A nanobody against a Myxococcus ABM domain-containing protein

A lone histidine on a strand marks this site on an ABM domain-containing protein from Myxococcus. The rest of the site consists of loops and of helices bearing both charged and nonpolar side chains. The binder is a nanobody with three variable loops, CDR1 to CDR3. All structures and binding effects here are computed, not measured.

Target sequence: MAVMVMVKLRSQSEYDAVARELVRRGVTSTALLSHVSAATDEGFLVVDIWPSRQAWEQFVSSKLEPCMKAVPGIARPEVRIFEAYNVGWPGRMAEAEEQPQAH

Starting nanobody: QVQLVESGGGLVRPGGSLRLSCAASGSVSNILAMGWYRQAPGKQRELVARIFSDGSPEYADSVKGRFTISRDNAKNAVYLQMNSLKPEDTAVYYCNAVGPRLRLESYWGQGTQVTVSS

Numbering runs sequentially along each chain and follows no antibody scheme. Mutations are always in the binder, and each variant is compared with the parent, the best design up to that point.

1. What happens when two arginines are replaced, with R50K in CDR2 and R103F in CDR3? Result: The variant ranks worse and is set aside. In the parent, Arg50 lies against target Val23 and Arg24, while Arg103 hydrogen-bonds to the backbone of target Leu32 and Leu33. A phenylalanine side chain cannot donate such bonds, but the variant has no reliable modelled pose, and either mutation could be responsible.

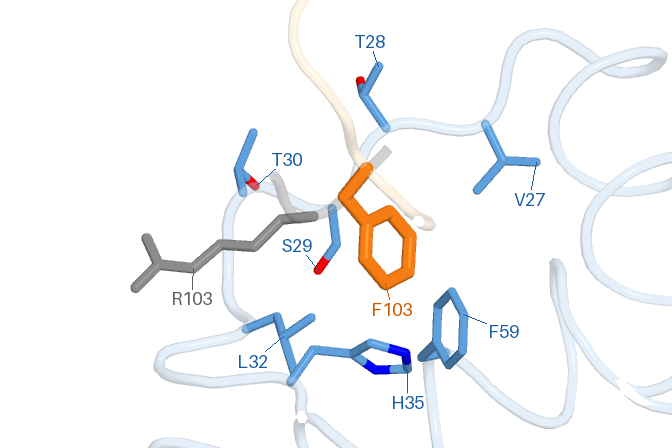
R103F near target Thr28, Ser29, Leu32 and His35, with the old side chain gray, the new one orange and target residues blue. Only one of the repeated predictions is pictured each time, with dashes for its possible hydrogen bonds; the text follows the consensus of the predictions, so the two can differ.

2. What does R101L, exchanging charge for a nonpolar side chain in CDR3, do? Result: It brings a large predicted gain and becomes the parent. Arg101 has no consistent partner, whereas Leu101 nestles against target Ala19 and Leu22, probably burying nonpolar helix surface. The pose also shifts. Binder Ser56 gains a hydrogen bond to target Arg20, and Asp54 approaches the like-charged target Asp16. Binder Leu32 leaves target Ala19, and Arg50 and Val98 draw back from target Val23.

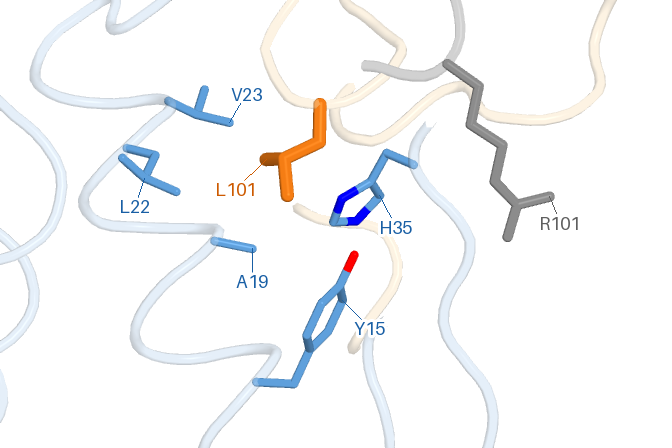
R101L near target Ala19, Leu22 and Val23, with the old binder overlaid on the new pose.

3. How do two conservative mutations, E58D in CDR2 and L104M in CDR3, fare? Result: The pair is predicted to be neutral, and the parent stays. The shorter Asp58 keeps the salt bridge to target Arg24. Met104 covers target Val23 and Thr28 as leucine does, though it misses Gly26. Binder Phe52 gains contact with Arg24 while Ser56 loses its hydrogen bond, so small changes may cancel.

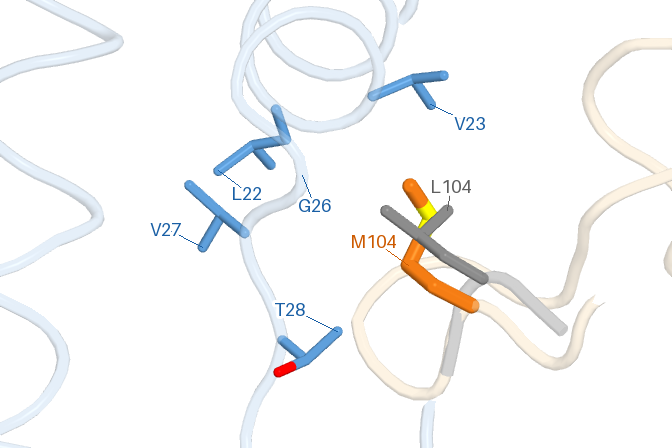
L104M beside target Val23, Gly26 and Thr28.

4. What follows from making two positions polar, with F52D in CDR2 and L102Q in CDR3? Result: The variant ranks far worse and is dropped. The parent's Phe52 rests on target Arg20 and Val23. Its Leu102 sits among target Val27, Leu32 and Phe59, with a backbone hydrogen bond to Ser29. Polar replacements plausibly suit these surfaces poorly, although no dependable pose emerges and the two effects cannot be separated.

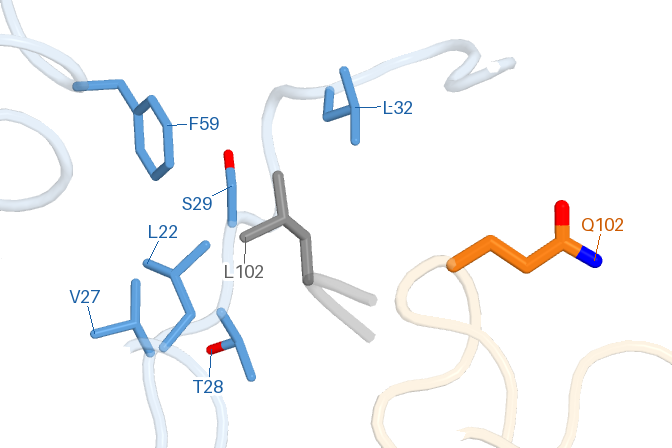
L102Q near target Val27, Leu32 and Phe59, with the variant overlaid on the parent's pose.

5. And if two charged CDR2 residues become nonpolar, through R50L and D54I? Result: A large loss is predicted, so the parent is kept. Arg50 only grazes target Val23 and Arg24, but Asp54 forms a salt bridge with target Arg20. Isoleucine would give up that bridge while removing the like-charge encounter with target Asp16. The variant's placement is too uncertain to show which mutation matters.

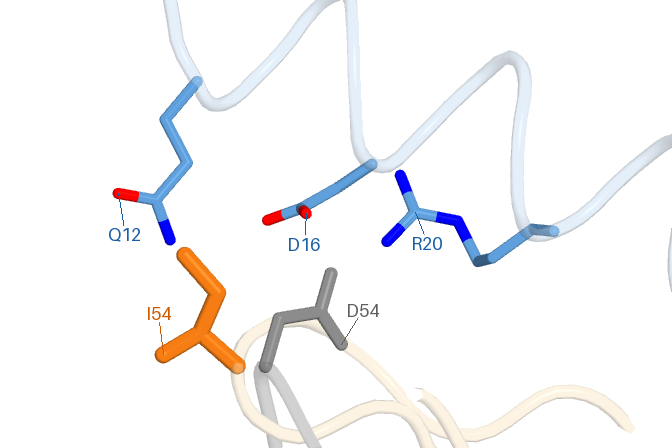
D54I near target Gln12, Asp16 and Arg20.

6. How does CDR2 respond to R50M together with F52L? Result: The pair is predicted to destabilize the complex greatly and is not retained. Leucine remains nonpolar but lacks the flat face that Phe52 offers to target Arg20 and Val23. Methionine removes the charge of the lightly engaged Arg50. Either could matter, and there is no trustworthy pose to inspect.

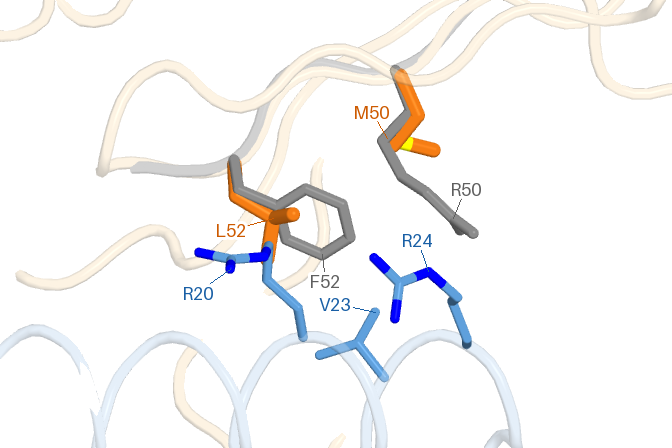
F52L and R50M near target Arg20, Val23 and Arg24, with the variant overlaid on the parent's pose.

7. What is the effect of D54H alone in CDR2? Result: It is predicted to be deleterious, and Asp54 stays. His54 touches target Gln12 instead of Asp16 and Arg20, and the salt bridge disappears. Binder Ser56 also loses hold of Arg20, and Glu58 stops packing against target Arg24. The aspartate's bridge therefore seems worth more than the cost of a nearby negative charge.

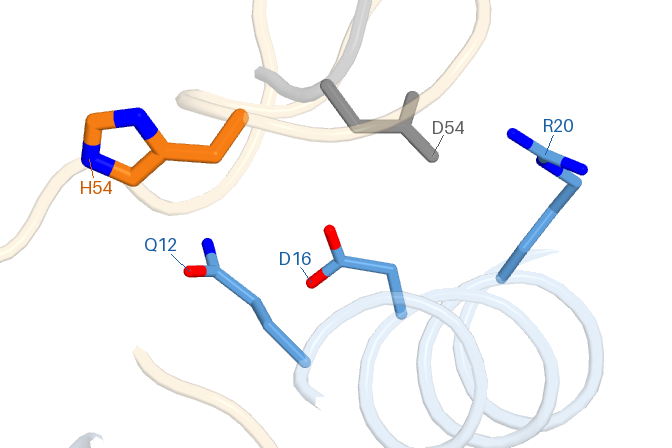
D54H among target Gln12, Asp16 and Arg20.

8. What about F52E in CDR2 combined with R103F in CDR3? Result: This variant ranks far below the parent and is discarded. Glutamate could in principle pair with target Arg20, but it sacrifices the ring that also covers Val23. Arg103 only brushes target Thr28 and Leu32 in this parent, so losing Phe52 is the more tempting explanation. Without a credible pose, that remains an inference.

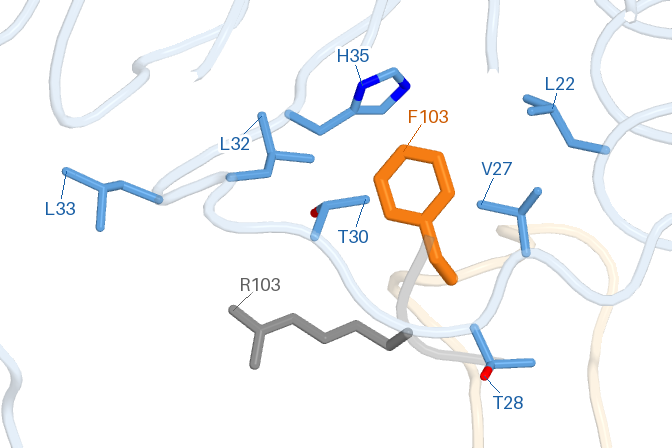
R103F near target Thr28, Leu32 and Leu33.

9. Where do E58S in CDR2 and L102I in CDR3 lead? Result: The predicted loss is large, and neither is carried forward. Serine cannot reproduce the salt bridge from Glu58 to target Arg24. Isoleucine branches closer to the backbone than leucine and may fit differently among target Val27, Leu32 and Phe59. The model finds no convincing arrangement, leaving each mutation's share unknown.

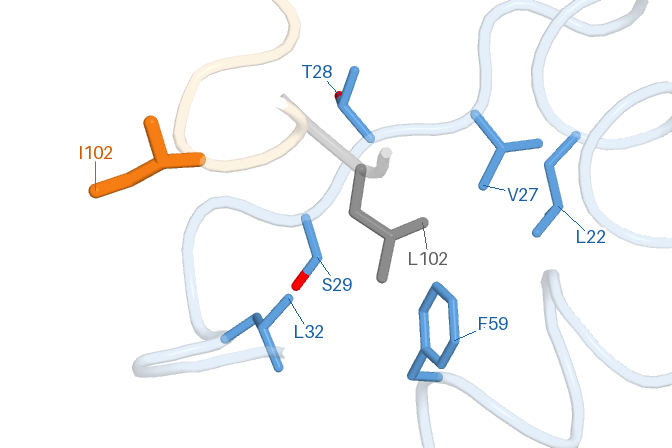
L102I near target Val27, Ser29, Leu32 and Phe59, with the variant overlaid on the parent's pose.

10. What if CDR2 loses a polar group through S56V while CDR3 gains one through L101N? Result: The variant ranks worse, leaving the parent in place. Val56 no longer contacts target Arg20, and Asn101 leaves target Ala19 and Leu22 for His35. Binder Leu104 moves from target Val23 and Gly26 to Leu22 and Val27, while Leu102 loses Val27. An amide probably covers the nonpolar helix poorly, though the lost Ser56 hydrogen bond may contribute.

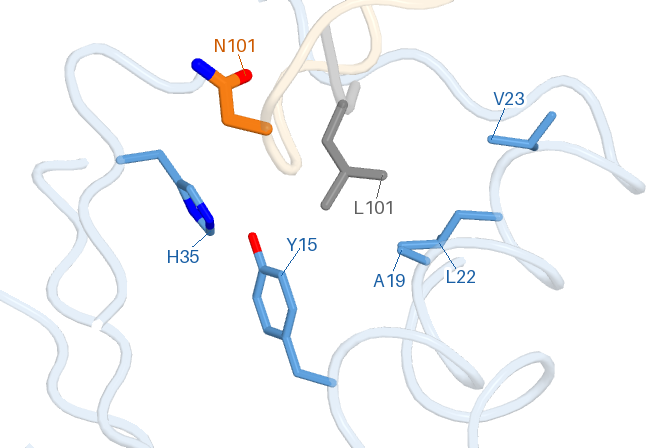
L101N near target Ala19, Leu22 and His35.

11. What does reversing one CDR2 charge with R50D do? Result: It is predicted to be strongly deleterious, so Arg50 remains. An acid near target Arg24 might look attractive, and Arg50 makes only glancing contact there, yet the variant has no well-defined pose. The contacts do not explain this. Since every variant replacing Arg50 loses, it may help organize the binder's own surface.

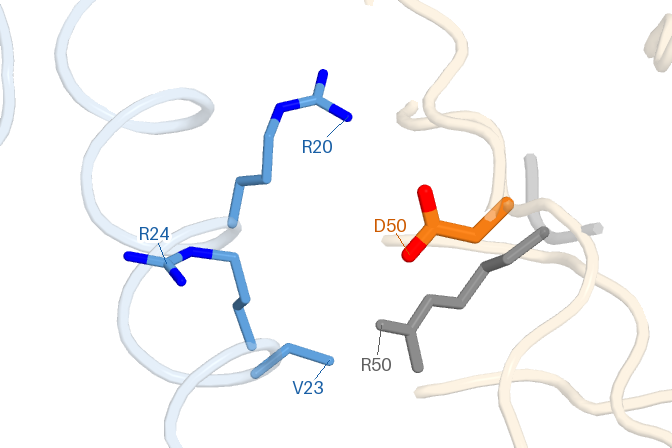
R50D near target Arg20, Val23 and Arg24.

12. How does L32K in CDR1 fare alongside E58D in CDR2? Result: The variant ranks far better, and both mutations enter the parent. Lys32 barely reaches target Val23, which the binder's leucine packs against. Asp58 keeps the salt bridge to target Arg24 but not the packing, while binder Arg50 and Phe52 close in on that arginine. Binder Leu102 loses target Val27. These changes do not readily explain so large a gain, and neither mutation is tested alone.

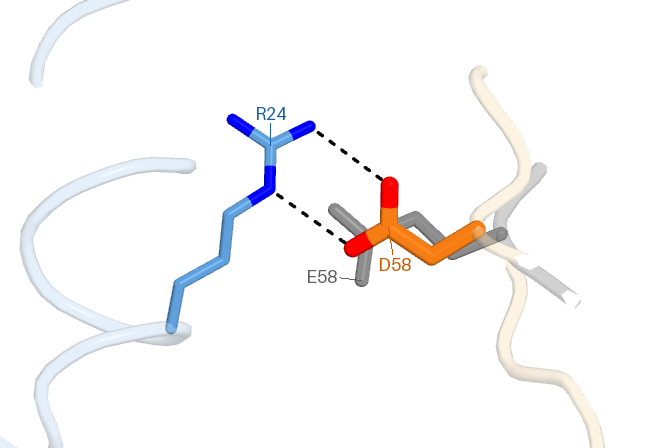
E58D beside target Arg24.

13. What do S56V and L101N do in this new parent? Result: The pair is predicted to destabilize the complex and is again left behind. This time Val56 stays against target Arg20, as serine does, and binder Asp54 adds packing there. Asn101 gives up target Ala19 and Leu22 and scarcely meets His35. That points to the loss of nonpolar contact at position 101 as the likelier cause.

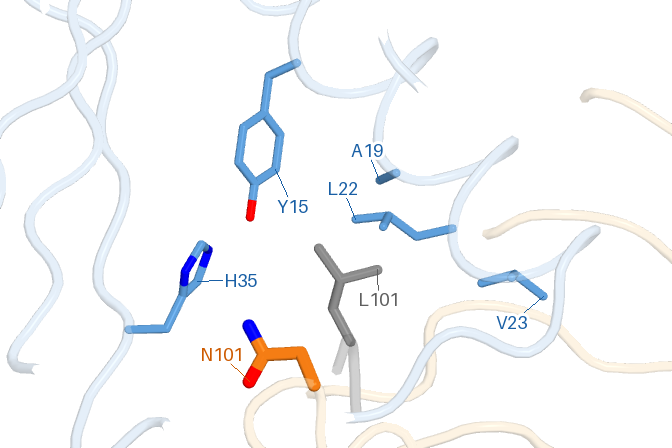
L101N in the new parent, near target Ala19, Leu22 and His35.

14. What comes of placing an aromatic ring in CDR3 with P100F? Result: A large predicted loss follows, and proline is kept. Pro100 has no lasting target contact, whereas Phe100 reaches target Leu22. However, binder Arg50 slips from target Arg24 to Val23, Asp54 stops packing on target Asp16, and Ser56 leaves target Arg20. Proline restricts the backbone and may hold the loop in a useful shape.

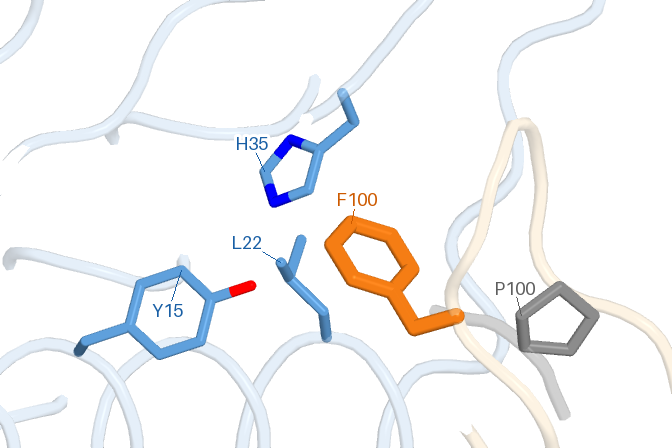
P100F near target Tyr15, Leu22 and His35.

15. And when P100F is paired with F52Y in CDR2? Result: The variant ranks far worse than the parent, which stands. The pose shifts, with Phe100 now against target His35. Tyr52 keeps target Arg20 and Val23 but loses Arg24, as does binder Arg50. Leu101 leaves target Leu22 and Leu104 leaves target Val23, although Arg103 gains a hydrogen bond to the backbone of target Leu32. Because P100F alone is already costly, tyrosine's own effect is unclear.

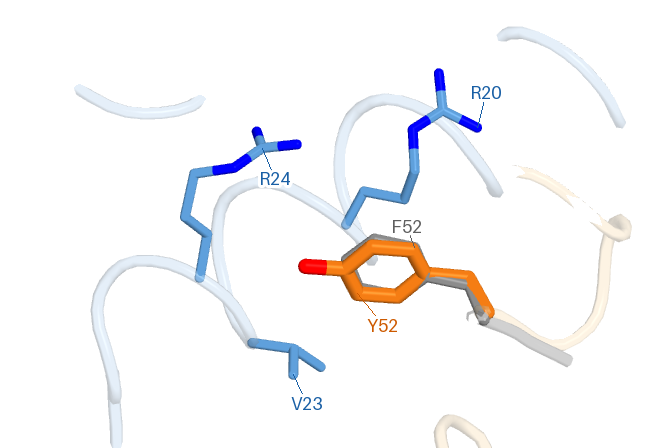
F52Y near target Arg20, Val23 and Arg24.

16. What happens with S56V in CDR2 and L102F in CDR3? Result: The pair is predicted to stabilize the complex and is adopted. Val56 keeps contact with target Arg20, where binder Asp54 adds packing. Phe102 retains the leucine's partners, target Leu22, Leu32, His35 and Phe59, along with the backbone hydrogen bond to Ser29. The larger ring may fill this pocket more fully, but the gain belongs to the pair.

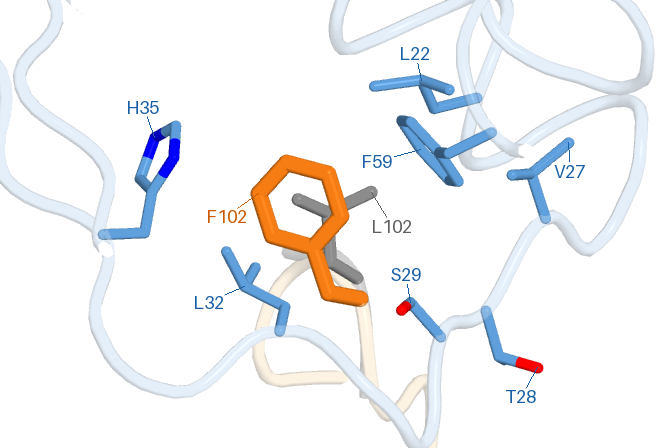
L102F among target Leu22, Ser29, Leu32, His35 and Phe59.

The best design carries L32K, S56V, E58D, R101L and L102F. It ranks far better than the start, and its interface is predicted with confidence.

Final nanobody: QVQLVESGGGLVRPGGSLRLSCAASGSVSNIKAMGWYRQAPGKQRELVARIFSDGVPDYADSVKGRFTISRDNAKNAVYLQMNSLKPEDTAVYYCNAVGPLFRLESYWGQGTQVTVSS

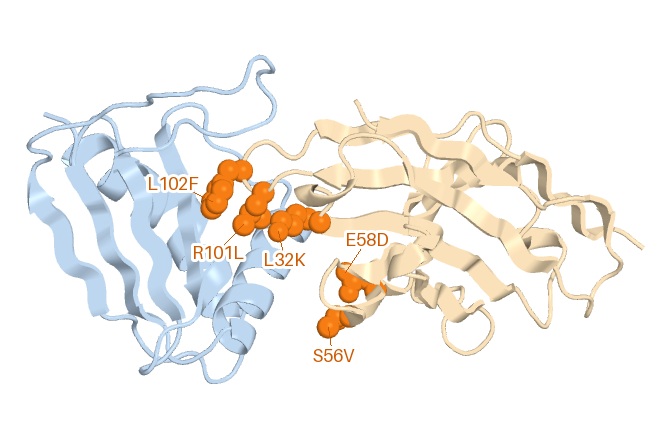
The whole final complex, with the target pale blue, the binder pale orange and side chains that differ from the start as orange spheres.

What does this target want from a binder? In CDR3, the predictions favor nonpolar side chains: leucine at 101 over target Ala19 and Leu22, phenylalanine or leucine at 102 in the pocket by target His35 and Phe59, and leucine or perhaps methionine at 104 against target Val23 and Thr28. In CDR2, they favor Phe52 across target Arg20, Val23 and Arg24, flanked by acids at 54 and 58 that pair with those arginines. Lys32 and Val56 appear in favored combinations, without separate evidence of benefit.

The predictions argue against replacing Arg50, Asp54 or Pro100, even though the proline has no steady target contact and the other two sit near like charges. They also disfavor variants with a charged or polar residue at 101, or without the ring at 52, though most of that evidence comes from paired mutations.